Mutating a minibinder against an Enterococcus phage head-tail adapter protein

Our target is a phage head-tail adapter protein from Enterococcus.

Target sequence: MRYDEKVEFRIEKKEYDSKQGKEITRVTEFKERRANVTDASQEVMQVAFGDWRKGTKVIRLLSQIPFNPTHVIYQNRKYKVAMKRQPSRKSAFVVEEVSS

Starting binder: HLIQQLRQQRQRERQKVMQRLKKGIKKLKKKLKREGQQKFQQDYAGLGPQEQQQFRQDYHQDSMNAIFSQAVDAQEELDAIDEKYDALIAAAQ

Structure prediction before any mutation:
Amino acid sequence: MRYDEKVEFRIEKKEYDSKQGKEITRVTEFKERRANVTDASQEVMQVAFGDWRKGTKVIRLLSQIPFNPTHVIYQNRKYKVAMKRQPSRKSAFVVEEVSS
Amino acid sequence: HLIQQLRQQRQRERQKVMQRLKKGIKKLKKKLKREGQQKFQQDYAGLGPQEQQQFRQDYHQDSMNAIFSQAVDAQEELDAIDEKYDALIAAAQ
Repeated sequence: MRYDEKVEFRIEKKEYDSKQGKEITRVTEFKERRANVTDASQEVMQVAFGDWRKGTKVIRLLSQIPFNPTHVIYQNRKYKVAMKRQPSRKSAFVVEEVSS
Repeated sequence: HLIQQLRQQRQRERQKVMQRLKKGIKKLKKKLKREGQQKFQQDYAGLGPQEQQQFRQDYHQDSMNAIFSQAVDAQEELDAIDEKYDALIAAAQ
């Protein structure tokens, strides 16, 4: 297993901006790490969750992210963090692509 | 012949992982449902609708994360099996 993909982890929060009269997105934390990135196994996801979405990726790290990320940037695409493994071990995240 | 035998061995090893995952997920889902109902009744049933909805959302996310932890372990096992047999098949060619 190789950990050679560049991945940016972020906390993104949506806030109402009364000056602009609209909702804006603010990035409050970010961190870049080298990670293993693979497509989620269809057979595993089907057994665990019943339904699964194509384009779901599993991101694995040898270390922990020092915050609870909400989003990931990978290969210039944005993903939402759907699930995570508890941080007592290697970190792992299931991410789903965000339509812009 | 040999490559076909290796592919069959890989499939048998993968099936053992999937059978173990299926049993583990079934047990975990039953445990999570039971514990969630108990915690709701003990701590949240007497609260307002907003607190109850927040508990349901939080407990659902925690439950999905617990299930994911077992799923990612199984996927790592499957990936390791595939890596092993890819090397064996390449050596046999």

All structures here are computed, and each mutation's effect on binding is a prediction rather than a measurement.

We begin with I67T/F68E, on the binder's second helix. Ile67 rests against the target's Ala48 and Phe49, while Phe68 covers target residues Met83, Lys84, Arg85, Ala92, Phe93 and Val94. Computed binding goes down sharply, so the starting design remains our baseline. No reliable bound arrangement emerges, probably because polar and charged side chains suit this largely hydrophobic surface poorly.

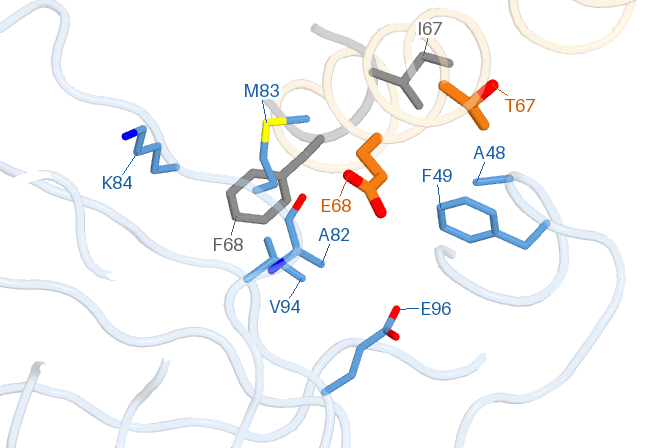
I67T/F68E near target Ala48, Phe49, Met83 and Val94, with old side chains gray, new ones orange and target residues blue. The close-ups each come from a single predicted structure, whose polar contacts are dashed; the text counts only contacts that most of the models share.

Farther along that helix comes Q75Y/E76W. Gln75 hydrogen-bonds to the target backbone at Asp39 and Ser41, and Glu76 forms salt bridges with target Arg60 and Arg85. Predicted affinity is lower, and we drop the pair. Tyr75 meets the target's Val44, Met45, Val58 and Arg60, and Trp76 its Pro87 and Lys90, but this packing apparently cannot repay the lost polar bonds.

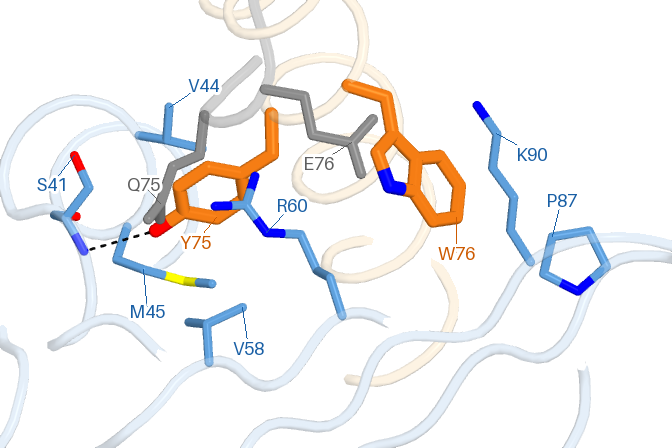
Q75Y/E76W with target Val44, Met45, Arg60, Pro87 and Lys90.

L21Q/V72I involves both helices. Leu21, on the first, lies against target Val44 and Val47, and Val72 touches target Arg85 and Ala92. This step is predicted to be strongly deleterious. Gln21 finds no stable partner, Ile72 keeps only Ala92, and the binder shifts, breaking the salt bridge from its Arg14 to target Glu43. Losing leucine's hydrophobic contact is a plausible cause, though either mutation could contribute.

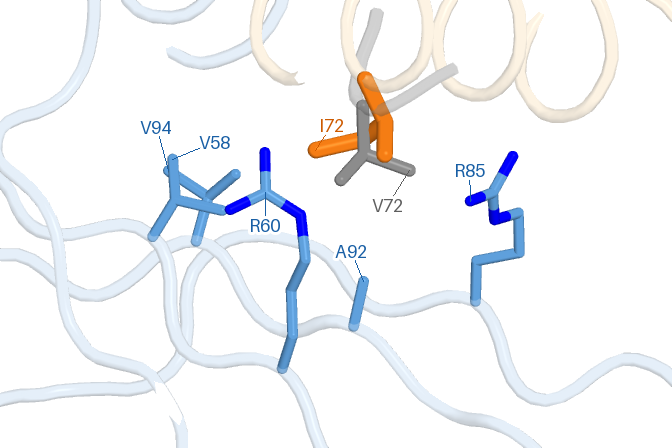
V72I among target Val58, Arg60, Arg85, Ala92 and Val94.

Now consider D73K/Q75I. Asp73 pairs with target Arg85, and Gln75 has its bonds to the target backbone. Computed binding goes down, leaving the baseline unchanged. Lys73 makes no lasting contact, and Ile75 leans on target Ser41 and Val44. A lysine probably sits badly near an arginine, and isoleucine's side chain cannot replace the hydrogen bonds.

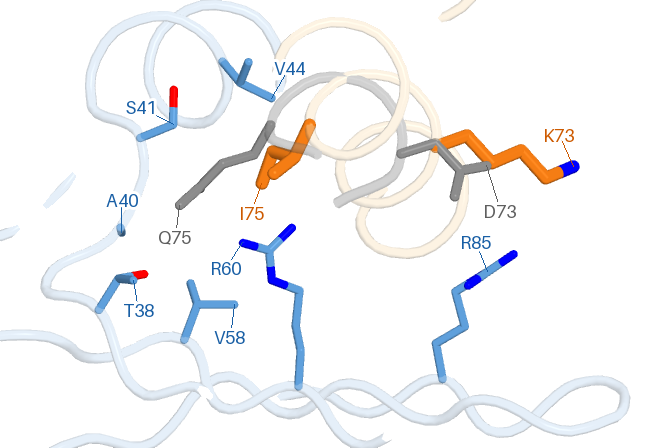
D73K/Q75I with target Ser41, Val44, Arg60 and Arg85.

With I67R, we replace the isoleucine beside target Ala48 and Phe49. Predicted affinity is higher, and this becomes the baseline. Arg67 still touches Phe49, presumably through its hydrocarbon stem. Elsewhere, binder Phe68 reaches target Val58 and binder Ser69 bonds to the backbone of target Gln86, although the binder's Lys29 and Gln75 each lose a bond to the target backbone. The benefit may come from this resettling of the interface.

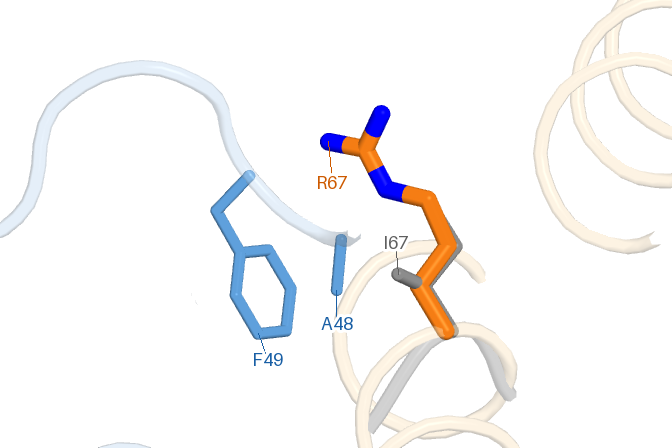
I67R beside target Ala48 and Phe49.

On that background we try Q61R, where the glutamine hydrogen-bonds to the backbone of target Ala82. Computed binding falls a long way, so Gln61 stays. Arg61 holds on to nothing consistently, and binder Phe68 loses target Val58. Glutamine seems to have the length and bonding groups that this target strand needs.

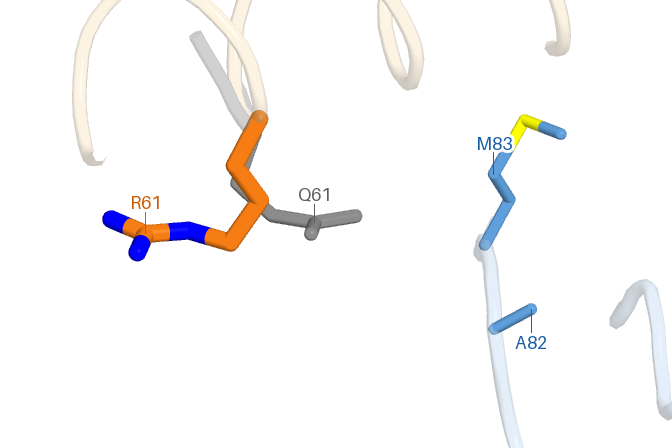
Q61R beside target Ala82 and Met83.

The next step is V72Q/E76D. In the baseline, Val72 touches target Arg85 and Ala92, and Glu76 forms a salt bridge with Arg85 alone. The pair is predicted to be beneficial, and joins I67R in the baseline. Gln72 keeps valine's contacts and adds hydrogen bonds to target Gln42 and Arg60, while Asp76 bridges both Arg60 and Arg85. A fuller polar network is the likely reason, but we cannot divide the credit between the mutations.

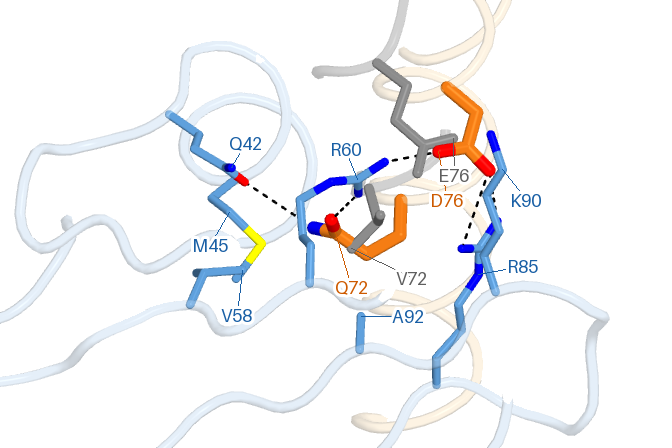
V72Q/E76D with target Gln42, Arg60, Arg85 and Ala92.

R67M returns to Arg67, which now bonds to the backbone of target Ala48 as well as touching Phe49. The mutation is predicted to be roughly neutral, and we keep arginine. Met67 holds Phe49 without the hydrogen bond, suggesting that a long, flexible side chain matters more here than charge.

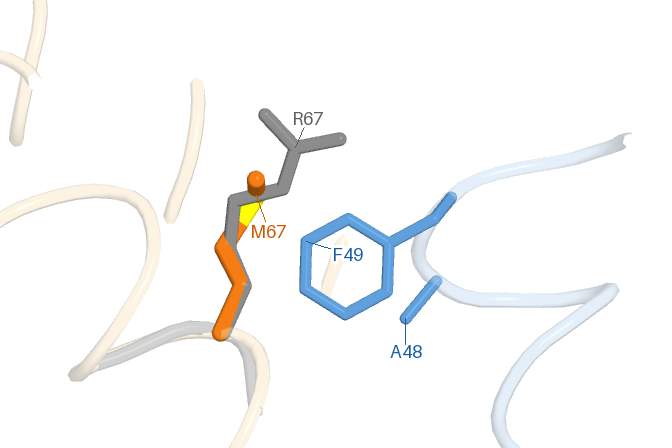
R67M beside target Ala48 and Phe49.

Next is F68I/Q72M. Phe68 by now reaches target Met45, Phe49 and Val58 besides its original partners, and Gln72 bonds to target Gln42 and Arg60. Predicted affinity is much lower. Ile68 retains only the target's Phe49, Met83 and Val94, Met72 packs without hydrogen bonds, and binder Gln61 and Asn65 lose their bonds to the target backbone. Reduced packing and lost polar bonds probably both count.

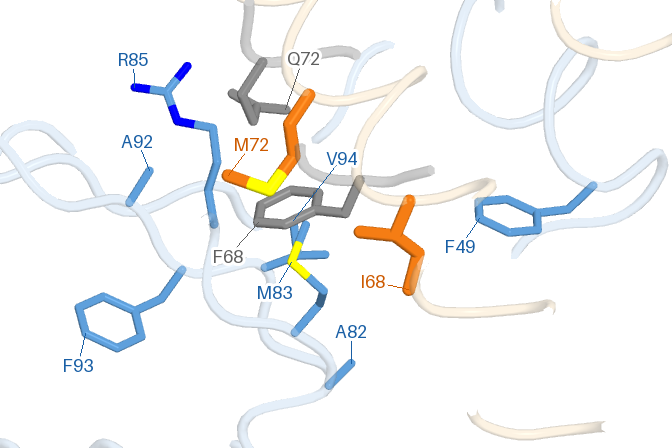
F68I/Q72M with target Phe49, Met83, Arg85, Ala92 and Val94.

In D76G/D79H, we change Asp76, which bridges target Arg60 and Arg85, and Asp79, which pairs with Arg60 and touches target Met1. Computed binding drops steeply. Neither replacement engages the target steadily. The likely cost is the missing salt bridges, and glycine may also loosen the helix.

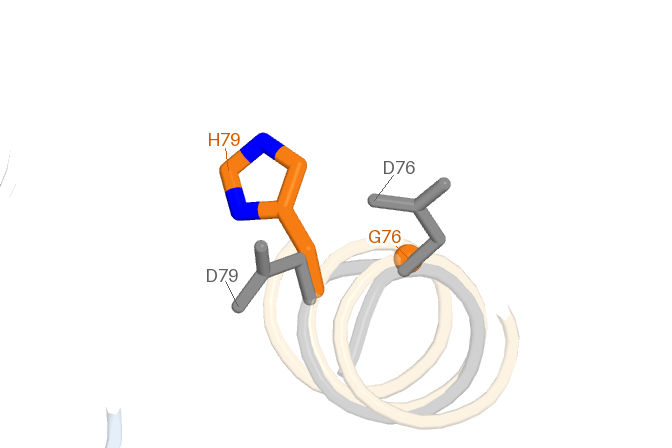
D76G/D79H, with the old binder laid onto the new pose and no target residue near enough to draw.

F68W exchanges one aromatic side chain for another where Phe68 spans the target's helix and strands. The prediction is strongly deleterious. Trp68 touches target Met45, Phe49, Thr56, Met83 and Val94, but binder Gln61 and Asn65 let go of the target backbone. The larger ring may keep the binder helix from seating along that strand.

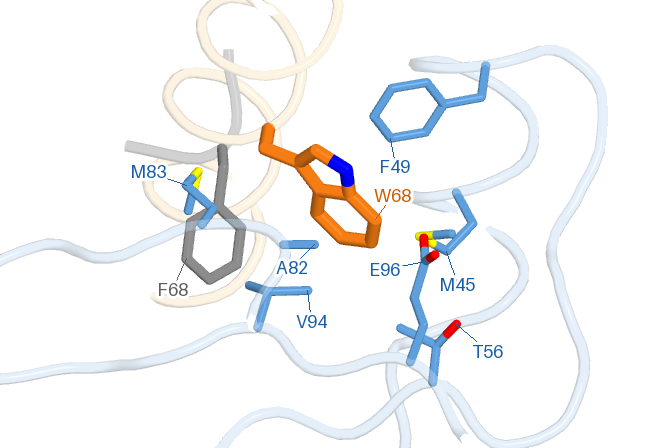
F68W among target Met45, Phe49, Thr56, Met83 and Val94.

D76Q alters just the aspartate that pairs with target Arg60 and Arg85. Predicted affinity is far lower. Gln76 offers only a hydrogen bond to Arg85, and the binder's Gln72 and Gln75 lose their contacts with Arg60. This suggests that negative charge at position 76 holds the surrounding network together.

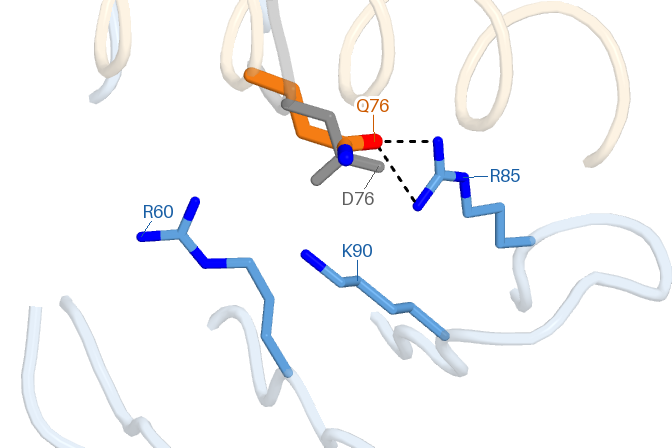
D76Q with target Arg60, Arg85 and Lys90.

We turn to L21G/F68N, replacing the leucine on target Val44 and Val47 and the phenylalanine lying among target Phe49, Met83 and their neighbours. Computed binding goes down heavily. The binder cannot be placed with confidence, so we have no new contacts to read. Presumably too much hydrophobic surface has gone from both helices.

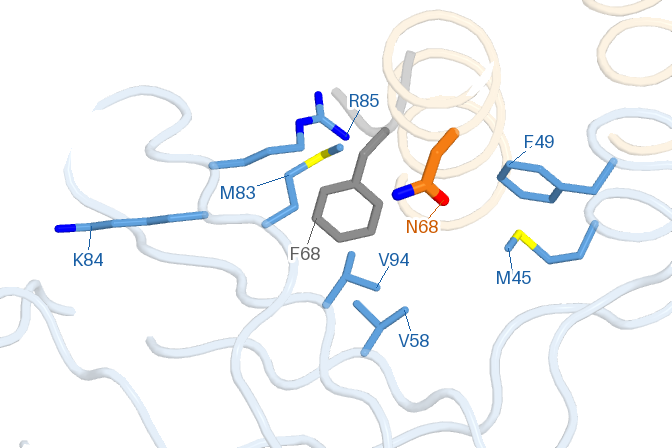
F68N with target Met45, Phe49, Val58, Met83 and Val94.

What about M64R, at the methionine that touches target Phe49 and Met83? It is predicted to be highly deleterious. Arg64 keeps both partners, while binder Ser69 loses target Gln86 and binder Gln72 loses its bond to target Arg60. The local contacts do not explain the drop, though partly burying a charge could.

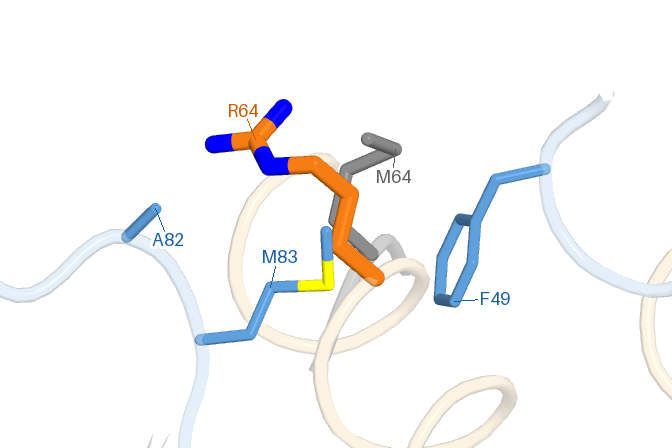
M64R beside target Phe49, Ala82 and Met83.

D73E/D79Y changes the aspartates paired with target Arg85 and Arg60, respectively. Predicted affinity ends up far below the baseline. Glu73 has no regular partner, Tyr79 only grazes target Thr38 and Asp39, and binder Phe68 loses target Met45 and Phe49. The two missing salt bridges probably matter, and in this pair keeping the charge at position 73 does not preserve its bridge.

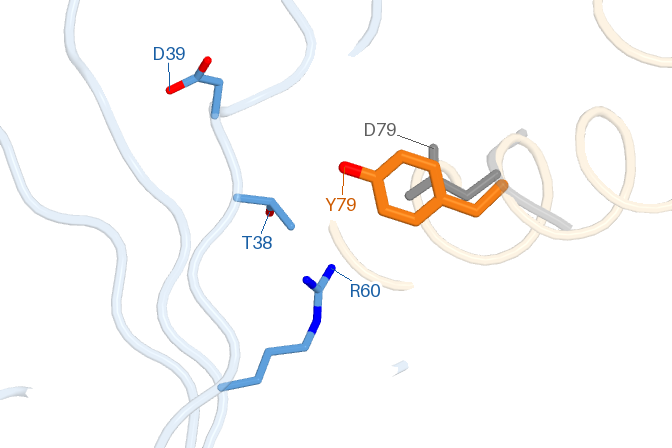
D79Y with target Thr38, Asp39 and Arg60, the old binder laid onto the new pose.

Then comes L21K/D73N, at the leucine on target Val44 and Val47 and the aspartate paired with target Arg85. Computed binding is greatly reduced, and the modelled complex is too uncertain to interpret. Placing a charge against two valines while removing an arginine's acidic partner may be costly at both sites.

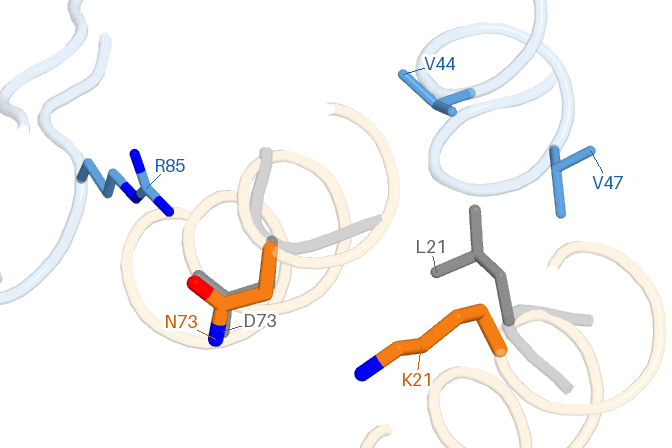
L21K/D73N with target Val44, Val47 and Arg85, the variant laid onto the baseline's pose.

L21W puts a large aromatic in place of the leucine on those same target valines. Predicted affinity is lower. Trp21 keeps both and adds target Ala48, but binder Arg14 loses its salt bridge to target Glu43, and binder Met18 loses target Val47. The extra bulk seems to disturb its neighbours on the first helix.

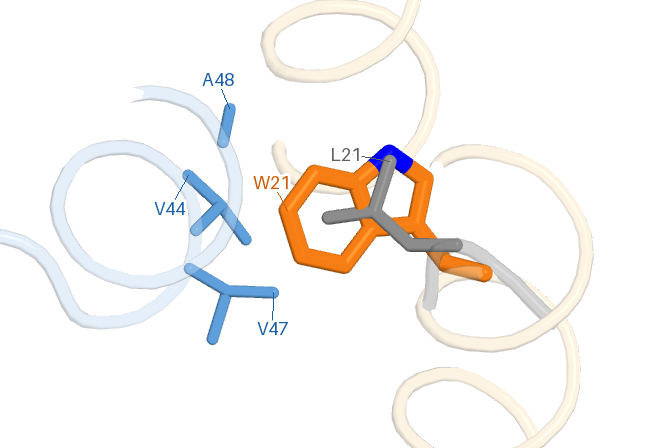
L21W against target Val44, Val47 and Ala48.

Take K22F/F68M. Lys22 lies on target Val47, and Phe68 has its broad contact with the target's helix and strands. This step is predicted to be markedly deleterious. Phe22 still touches Val47, but Met68 keeps only target Phe49, Met83 and Val94, and binder Gln61 and Asn65 lose their bonds to the target backbone. The resemblance to the Ile68 variant points toward position 68, without isolating it.

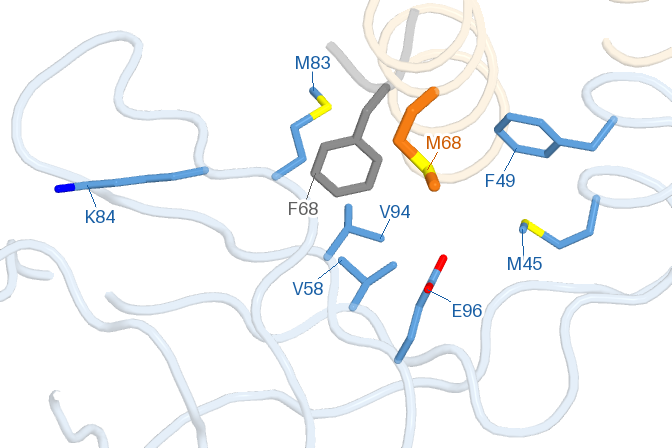
F68M with target Met45, Phe49, Val58, Met83 and Val94.

The best design overall therefore carries I67R/V72Q/E76D, with a confidently modelled interface and much higher predicted affinity than the start.

Final binder: HLIQQLRQQRQRERQKVMQRLKKGIKKLKKKLKREGQQKFQQDYAGLGPQEQQQFRQDYHQDSMNARFSQAQDAQDELDAIDEKYDALIAAAQ

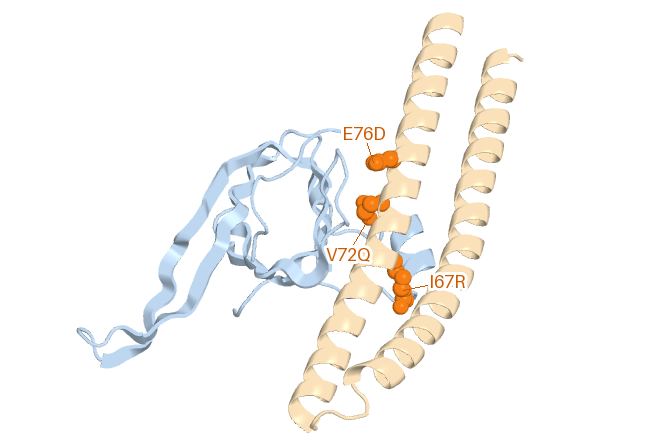
The final complex, with the target pale blue, the binder pale orange and the side chains of I67R/V72Q/E76D as orange spheres.

So what does this target want? The predictions favor a hydrophobic centre built on binder Phe68 and Met64, with the amides of Gln61 and Asn65 bonding to the target backbone at Ala82 and Lys84. Beside target Phe49, binder position 67 suits a long, flexible side chain, either arginine or methionine. On the first helix, leucine is the preferred residue at position 21, facing target Val44 and Val47.

Around the target's Arg60 and Arg85, the predictions favor a polar, acidic patch on the binder: Gln72 with Asp73, Asp76 and Asp79. The evidence is most direct for Asp76, since the others change only in pairs. The predictions argue against removing those acids, putting arginine at 61 or 64, or making position 21 polar or bulky. They also argue for keeping Phe68, since every variant that replaces it, even with tryptophan alone, has far lower predicted affinity.